A nanobody against the DUF2508 domain-containing protein of Sporosarcina

The binder covers a mostly helical surface of the DUF2508 domain-containing protein from Sporosarcina. Aromatic side chains and a methionine lie there among arginines, lysines and a glutamate, with a loop at one edge. None of the binders described here has been made or assayed, so every structure and every effect on binding is a prediction.

The target sequence is: MIKEAVSRKSKLKRIFDDRLRSLMTATRDEWEQAKVIENHLDDYDQEVFIRRKITESKHFYLYKEAKARNLGRD

The starting nanobody is: QVQLVETGGGLVQPGGSLRLSCAASGFTFFLRPMGWARQVPGKGLEWVSYIDIVGDTYYQDSVKGRFTISRDNAKSTVYLQMNSLKPEDTAVYYCATDDDFGPPDFENASWGQGTQVTVSS

The predicted pose of the binder on its target:
Amino acid sequence: MIKEAVSRKSKLKRIFDDRLRSLMTATRDEWEQAKVIENHLDDYDQEVFIRRKITESKHFYLYKEAKARNLGRD
Amino acid sequence: QVQLVETGGGLVQPGGSLRLSCAASGFTFFLRPMGWARQVPGKGLEWVSYIDIVGDTYYQDSVKGRFTISRDNAKSTVYLQMNSLKPEDTAVYYCATDDDFGPPDFENASWGQGTQVTVSS
């Protein structure tokens, strides 16, 4: 086992990745909630549509950032 | 109660094509990456392809250029178009989803029942 390969930089990356995962979970939940609300409406509602688009864009932005950082890799 | 149901398998000659479908239910489909894996006789389980929530696609080297994954979030369905099929593609194909946003962890993925694809002359 290569325990000595774990450095202070590896620990900081893990802490950052954990925080990013938490934010990703929160933005995913917001997006899901906005979509559920939108799906329960019979008629178009502009504020509901815009809220869903905002939450979707926020989550997609973080998702793309997580991919660029190779989340879950050192 | 994640449910994944694969269809579209069958017997096909080398060089032929098949389109696999996977109907998903019991979870919020548009939030999750979706993928395909296959159980090749004598080789065990291997990943084939996945598509993430922003529509980016990923393929095992042996299927690049021949297979195309796609998803339809309105129908909660993921597809695998398989062209130029080879005998080596013979396997049980499984639809899979992961509860995380990184590359699929197939040890922890939820799987369907599978659909048999047989490529032989």

Residues are numbered sequentially along each chain, not by an antibody scheme. At the start, the nanobody's CDR1 lies against target R28, W31, E32 and K35. CDR2 covers target F60, Y63, K64 and K67, and CDR3 reaches target R21, M24 and Y63. Each step makes one or two swaps in the binder and is compared with the best design so far, called the reference.

The first step combines P33H and V54L. Binder P33 only grazes target Y63, while V54 rests on target F60, Y63 and K64. The pair is predicted to stabilize the complex and becomes the reference. H33 and L54 keep the same partners, but CDR3 adjusts. The backbone of binder D99 now hydrogen-bonds to target R28, P103 meets target R73, and F101 reaches target H59 while losing its backbone bond to Y63. Leucine may cover the aromatic patch more fully, though the gain cannot be assigned to either swap.

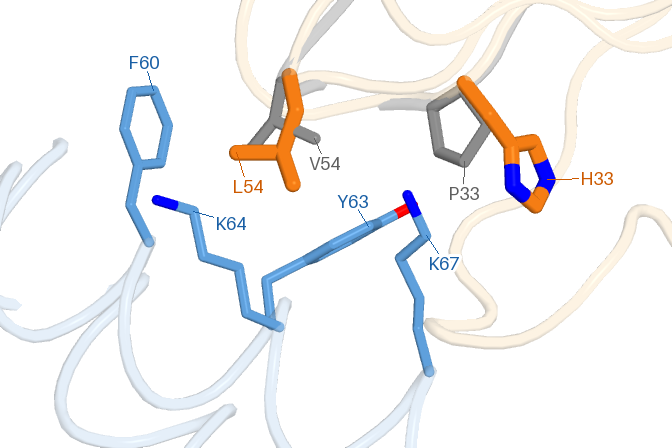
V54L and P33H beside target F60, Y63, K64 and K67, with old side chains in gray, new ones in orange and target residues in blue. The close-ups each come from a single predicted structure, whose polar contacts are dashed; only those that persist from model to model count as bonds in the text.

I53F changes a CDR2 isoleucine that sits against target F60 and Y63. The variant ranks far worse, and the model can no longer place it reliably. Both side chains are hydrophobic, so shape is the likely cause: a rigid ring may not fit where the compact isoleucine does.

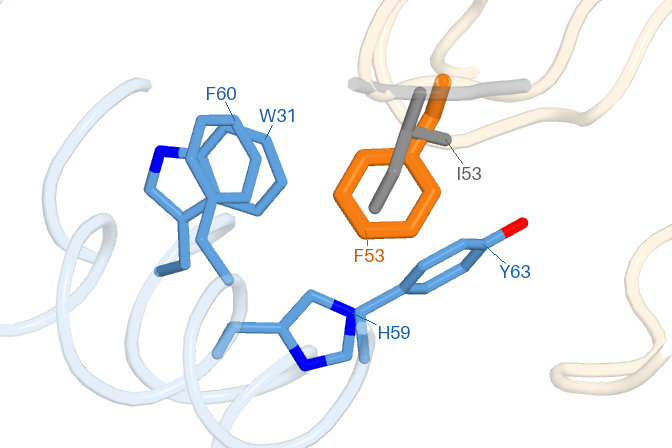
I53F overlaid on the reference pose, with target W31, H59, F60 and Y63.

Next come F30W and D52E. Binder F30 lies on target W31 and K35, and D52 touches target Y63 while forming a salt bridge with K67. Predicted affinity is much lower, and the binding mode is uncertain. Glutamate keeps the charge but carries it farther out, and tryptophan needs more room, so either could disturb a close fit.

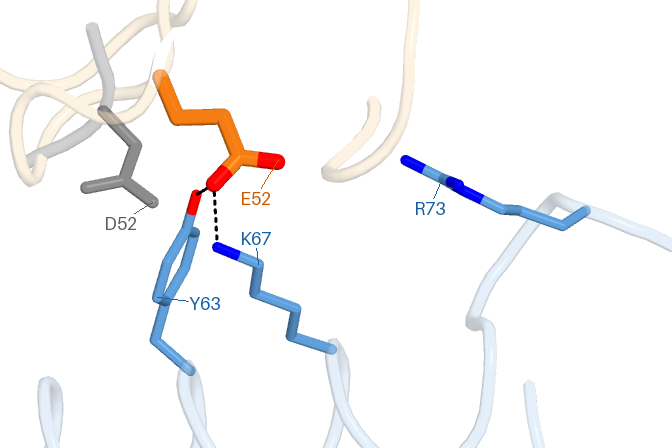
D52E with target Y63, K67 and R73.

Y58F and D99N alter two hydrogen-bonding residues: binder Y58 bonds to target K67, and the D99 backbone to target R28. Together they are predicted to destabilize the complex severely, leaving no dependable pose. Phenylalanine lacks the hydroxyl that can bond to lysine. Asparagine keeps the backbone but removes a negative charge near an arginine. Either loss could matter.

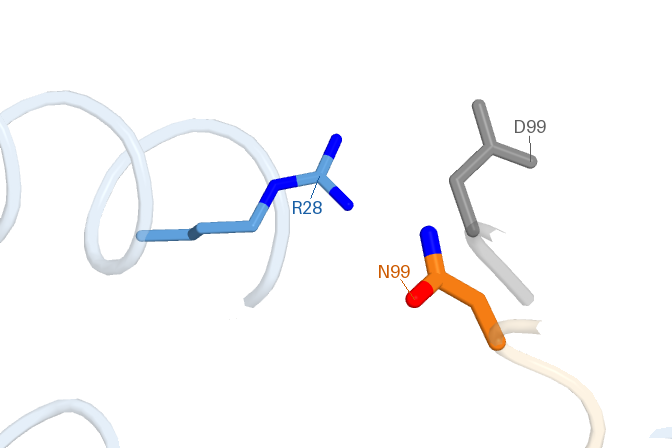
D99N overlaid on the reference pose, with target R28.

F30V and P103F replace the CDR1 ring on target W31 and K35 and the CDR3 proline on target R73. The ranking is about the same, and the reference stays. V30 holds W31 but no longer reaches K35, while F103 still lies on R73. Binder T28 gains contact with W31, binder L31 loses target E32, and D99 trades its backbone bond to target R28 for a salt bridge. Both positions seem to accept another hydrophobic residue, although a gain at one could mask a loss at the other.

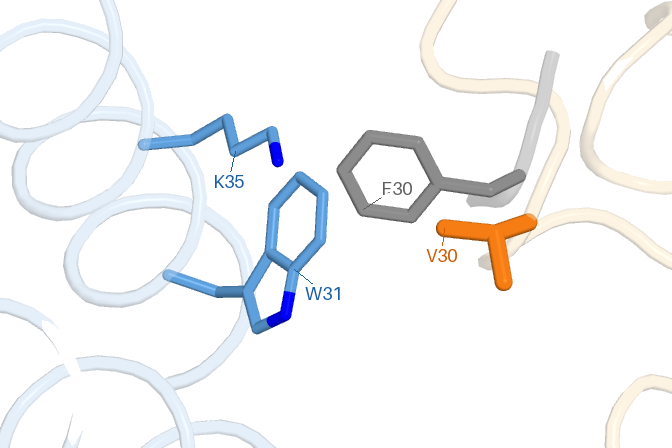
F30V with target W31 and K35.

The following step pairs Y50T with P103D. Binder Y50 has no lasting contact with the target, and P103 rests on target R73. This design ranks far worse and has no well-defined placement. An aspartate near arginine looks attractive, but losing proline may loosen CDR3, and Y50 may support the binding loops from within the nanobody. The contacts do not settle the cause.

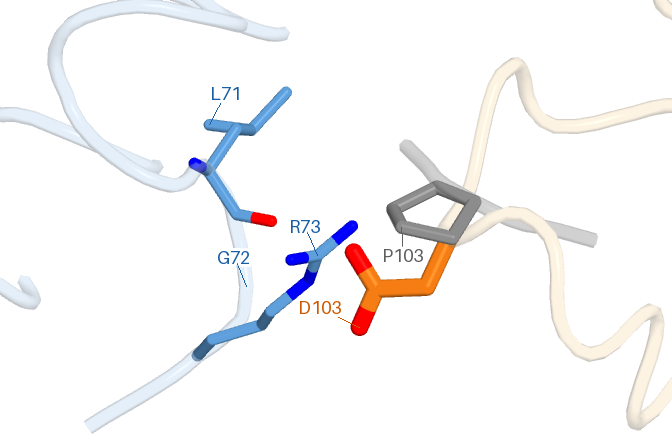
P103D overlaid on the reference pose, with target L71, G72 and R73.

F30E and F101M replace two binder rings, the first on target W31 and K35, the second on target M24, T25, R28 and H59. Predicted affinity is lower. E30 keeps both neighbors and adds a salt bridge to K35, and M101 touches target M24, R28 and Y63. Binder D99 gains a salt bridge to target R28, while D100 loses its own to R21. The new ion pairs may not repay the lost one and the altered hydrophobic packing, since exposed charges are already well satisfied by water.

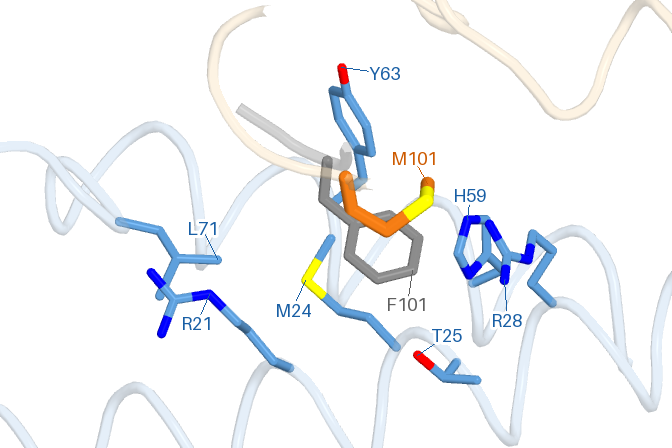
F101M with target R21, M24, T25, R28, H59, Y63 and L71.

D56S and P103Q act on the binder aspartate paired with target K67 and the proline against target R73. The complex is predicted to be strongly destabilized, and its arrangement is unresolved. Serine cannot form the salt bridge, a plausible cause, but a polar, flexible replacement for proline could also contribute.

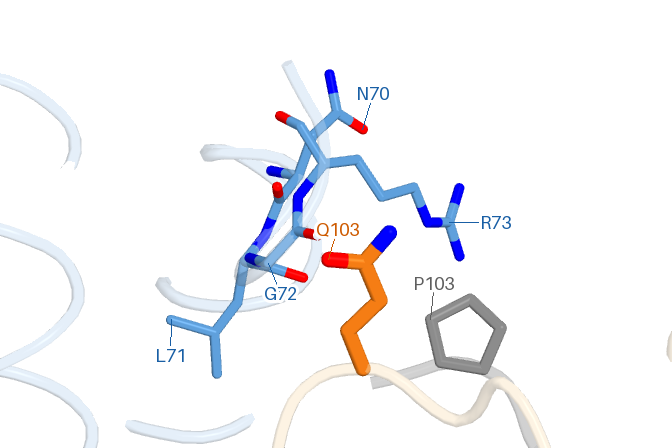
P103Q overlaid on the reference pose, with target N70, L71, G72 and R73.

H33S comes with D52Q. Binder H33 brushes target Y63, and D52 contacts both that ring and target K67. The result ranks far below the reference, without a trustworthy pose. Glutamine removes the charge facing the lysine and, like glutamate earlier, lengthens the side chain. The share due to serine is unknown.

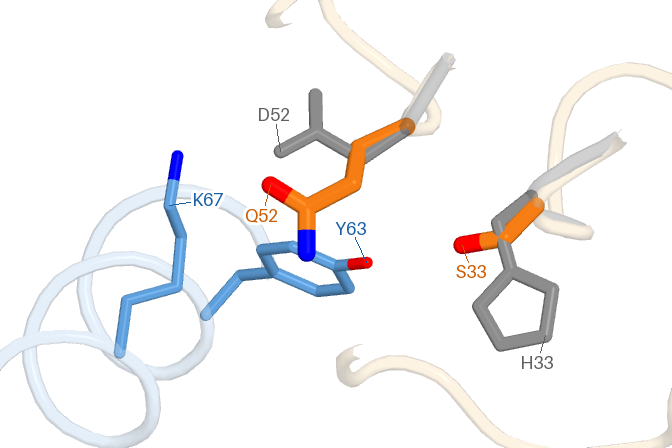
D52Q and H33S overlaid on the reference pose, with target Y63 and K67.

H33V and D56T again change the binder's light touch on target Y63 and its salt bridge from position 56 to target K67. Predicted affinity falls sharply, and no convincing binding mode emerges. Threonine, like serine, offers a hydroxyl in place of a charge. The two results suggest that this aspartate matters, though each includes a second swap.

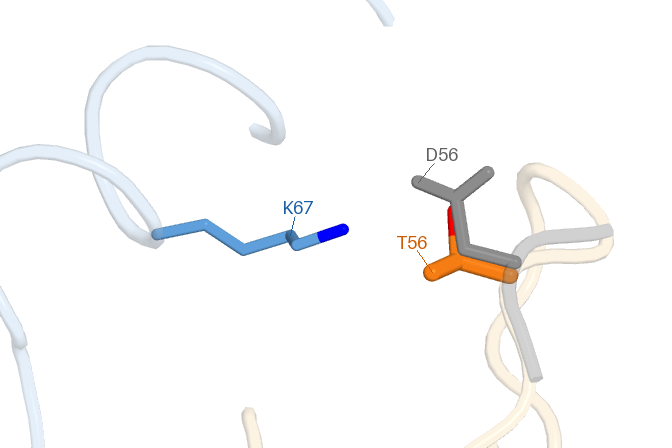
D56T with target K67.

D52V and L54Y both lie in CDR2, where D52 meets target Y63 and K67 and L54 covers target F60, Y63 and K64. The variant ranks far worse and cannot be positioned with confidence. Valine leaves the lysine without one of its acidic partners, and tyrosine may be too bulky for the leucine's place.

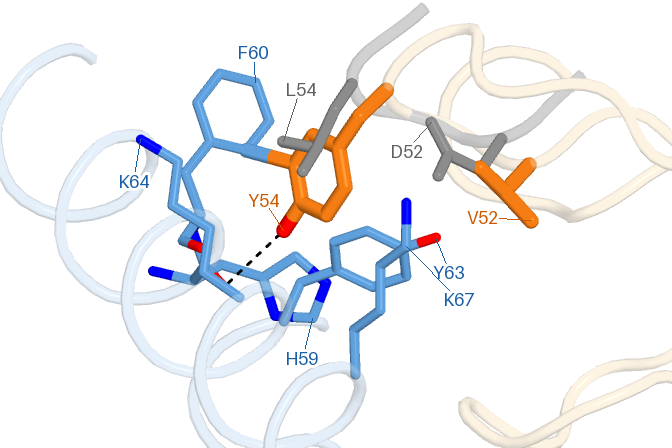
L54Y and D52V with target H59, F60, Y63, K64 and K67.

Y58V and F101W replace the binder tyrosine bonded to target K67 and the ring lying on target M24, T25, R28 and H59. They are predicted to destabilize the complex, and the pose is uncertain. Valine cannot make the tyrosine's hydrogen bond, and tryptophan may crowd the space between the target's helices.

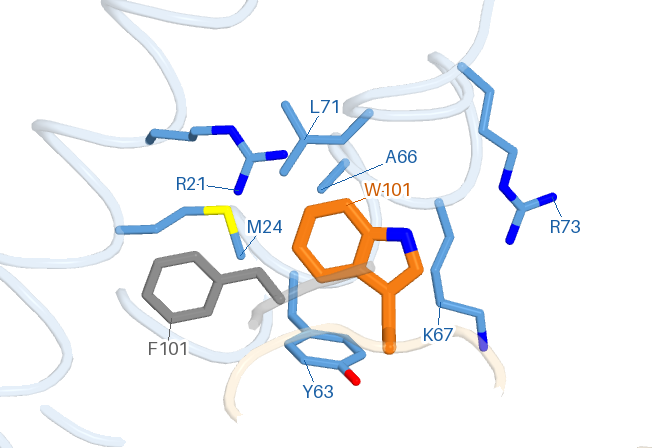
F101W overlaid on the reference pose, with target R21, M24, Y63, A66, K67, L71 and R73.

In L54K and D99Q, the outgoing residues are the leucine on target F60, Y63 and K64 and the aspartate whose backbone bonds to target R28. Predicted affinity is far lower, with no reliable structure for the complex. Lysine puts a positive charge on an aromatic patch bordered by target lysines, and glutamine removes a negative one. Both changes probably suit this basic surface poorly.

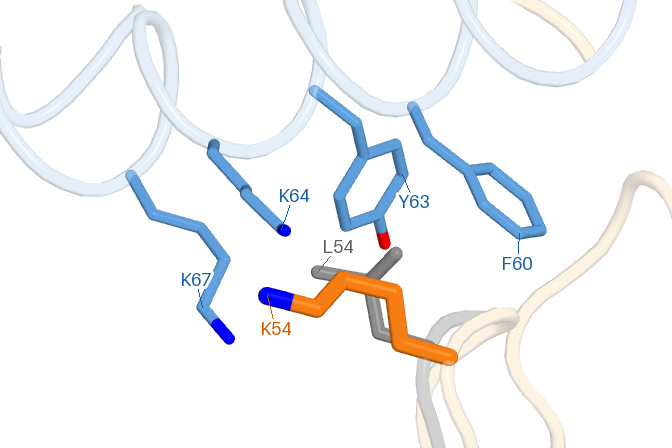
L54K overlaid on the reference pose, with target F60, Y63, K64 and K67.

H33P restores the starting proline where histidine skims target Y63, and D100G removes the binder aspartate paired with target R21. The design ranks worse. P33 just reaches Y63, and G100 makes only slight contact with target R28. Binder F101 regains its packing and backbone bond with Y63, while P103 leaves target R73. Glycine may make CDR3 too flexible, or the reversal may undo part of the earlier gain.

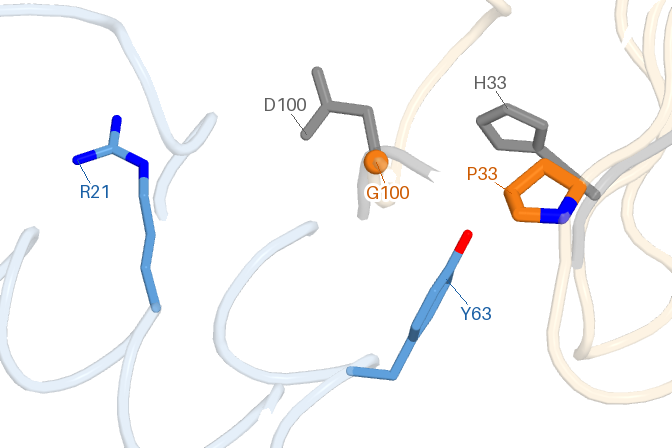
D100G and H33P with target R21 and Y63.

I53L and Y58E change the binder isoleucine on target F60 and Y63 and the tyrosine bonded to target K67. The pair is predicted to destabilize the complex greatly, and the nanobody finds no settled position. Leucine has the size of isoleucine but branches differently, which may spoil the fit. Glutamate complements lysine in charge but may lack the tyrosine's reach and packing.

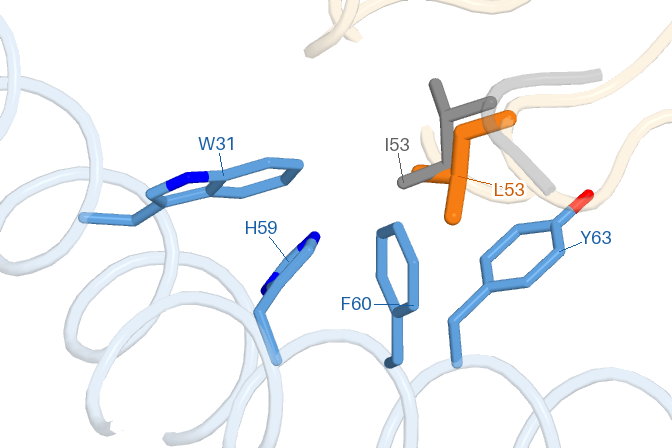
I53L with target W31, H59, F60 and Y63.

T28S and D100N are conservative swaps. Binder T28 touches and hydrogen-bonds to target E32, and D100 forms the salt bridge with target R21. Predicted affinity is higher, and this design becomes the reference. S28 keeps the hydrogen bond, N100 has no persistent target contact, and D99 loses its backbone bond to target R28. These losses do not explain the improvement. They do suggest that the R21 salt bridge is dispensable, so its loss alone is an unlikely explanation for the result with glycine.

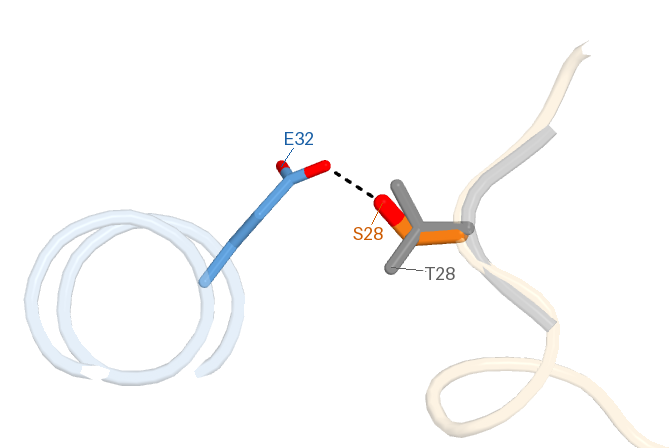
T28S with target E32.

I53W, on its own, replaces the isoleucine against target F60 and Y63. It ranks far worse, and the model offers no credible pose. As with phenylalanine, a large ring seems not to fit this site, even though its neighbors are aromatic.

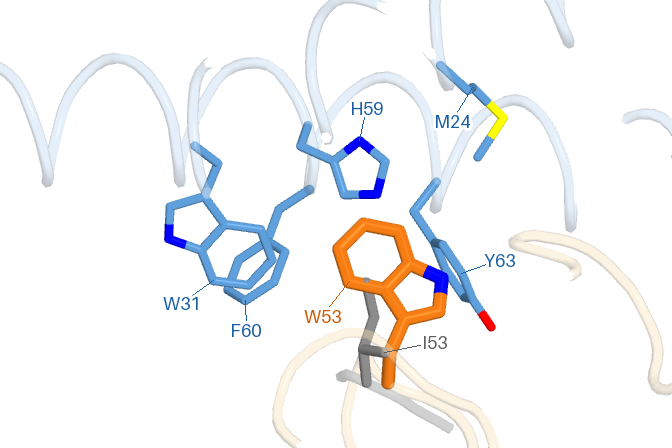
I53W overlaid on the reference pose, with target M24, W31, H59, F60 and Y63.

F101V shrinks a binder residue that now spans target R21, M24, T25, R28 and H59 and bonds through its backbone to Y63. The swap is predicted to stabilize the complex and is carried forward. V101 touches only target M24 and R28, but binder H33 now packs against target Y63, D52 hydrogen-bonds to that tyrosine, and D98 forms a salt bridge with target R73. A compact side chain probably lets the loops settle closer. This reading also fits the poorer results with the larger methionine and tryptophan, though neither was tried alone.

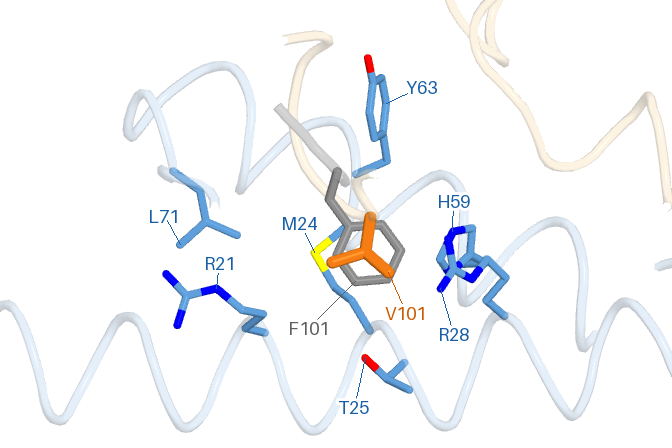
F101V with target R21, M24, T25, R28, H59, Y63 and L71.

This design is the best overall. It carries T28S, P33H, V54L, D100N and F101V, ranks far better than the start, and has a confidently predicted interface.

Its sequence is: QVQLVETGGGLVQPGGSLRLSCAASGFSFFLRHMGWARQVPGKGLEWVSYIDILGDTYYQDSVKGRFTISRDNAKSTVYLQMNSLKPEDTAVYYCATDDNVGPPDFENASWGQGTQVTVSS

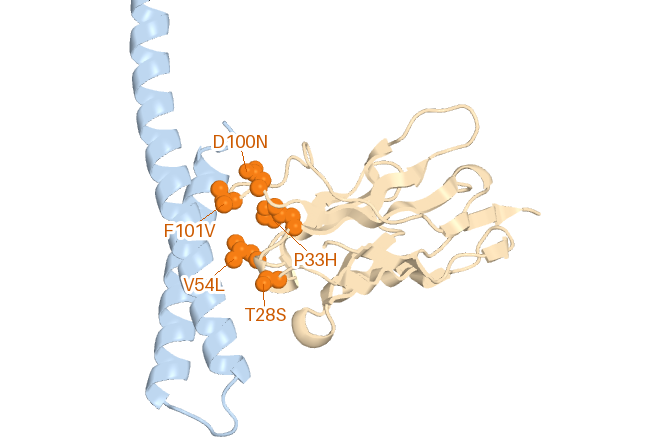
The final complex, with the target in pale blue, the binder in pale orange and the side chains that differ from the start as orange spheres.

On this target, the predictions favor compact aliphatic side chains against the aromatic patch of F60 and Y63. Isoleucine at binder position 53 is the clearest preference, with leucine beside it at 54 and histidine at 33 against the tyrosine. They also favor keeping binder D52 and D56 on target K67, and Y58 despite its lack of a steady contact in the final model, although all three were changed only in paired swaps. In CDR1, a small hydroxyl residue at 28 serves target E32, and hydrophobic residues at 30 and 31 cover target W31. In CDR3, valine at 101 suits target M24 and R28, and P103 lies on target A66, K67 and L71. Binder D98, D99 and D105 pair with target R73, which N100 also touches in the final model.

The predictions argue most directly against aromatic rings at binder position 53. With less certainty, they disfavor removing or lengthening the acids facing target K67, neutralizing binder D99, placing bulk or positive charge at 54, and putting polar residues at 103. Here a good fit appears to count for more than a larger side chain or an extra salt bridge.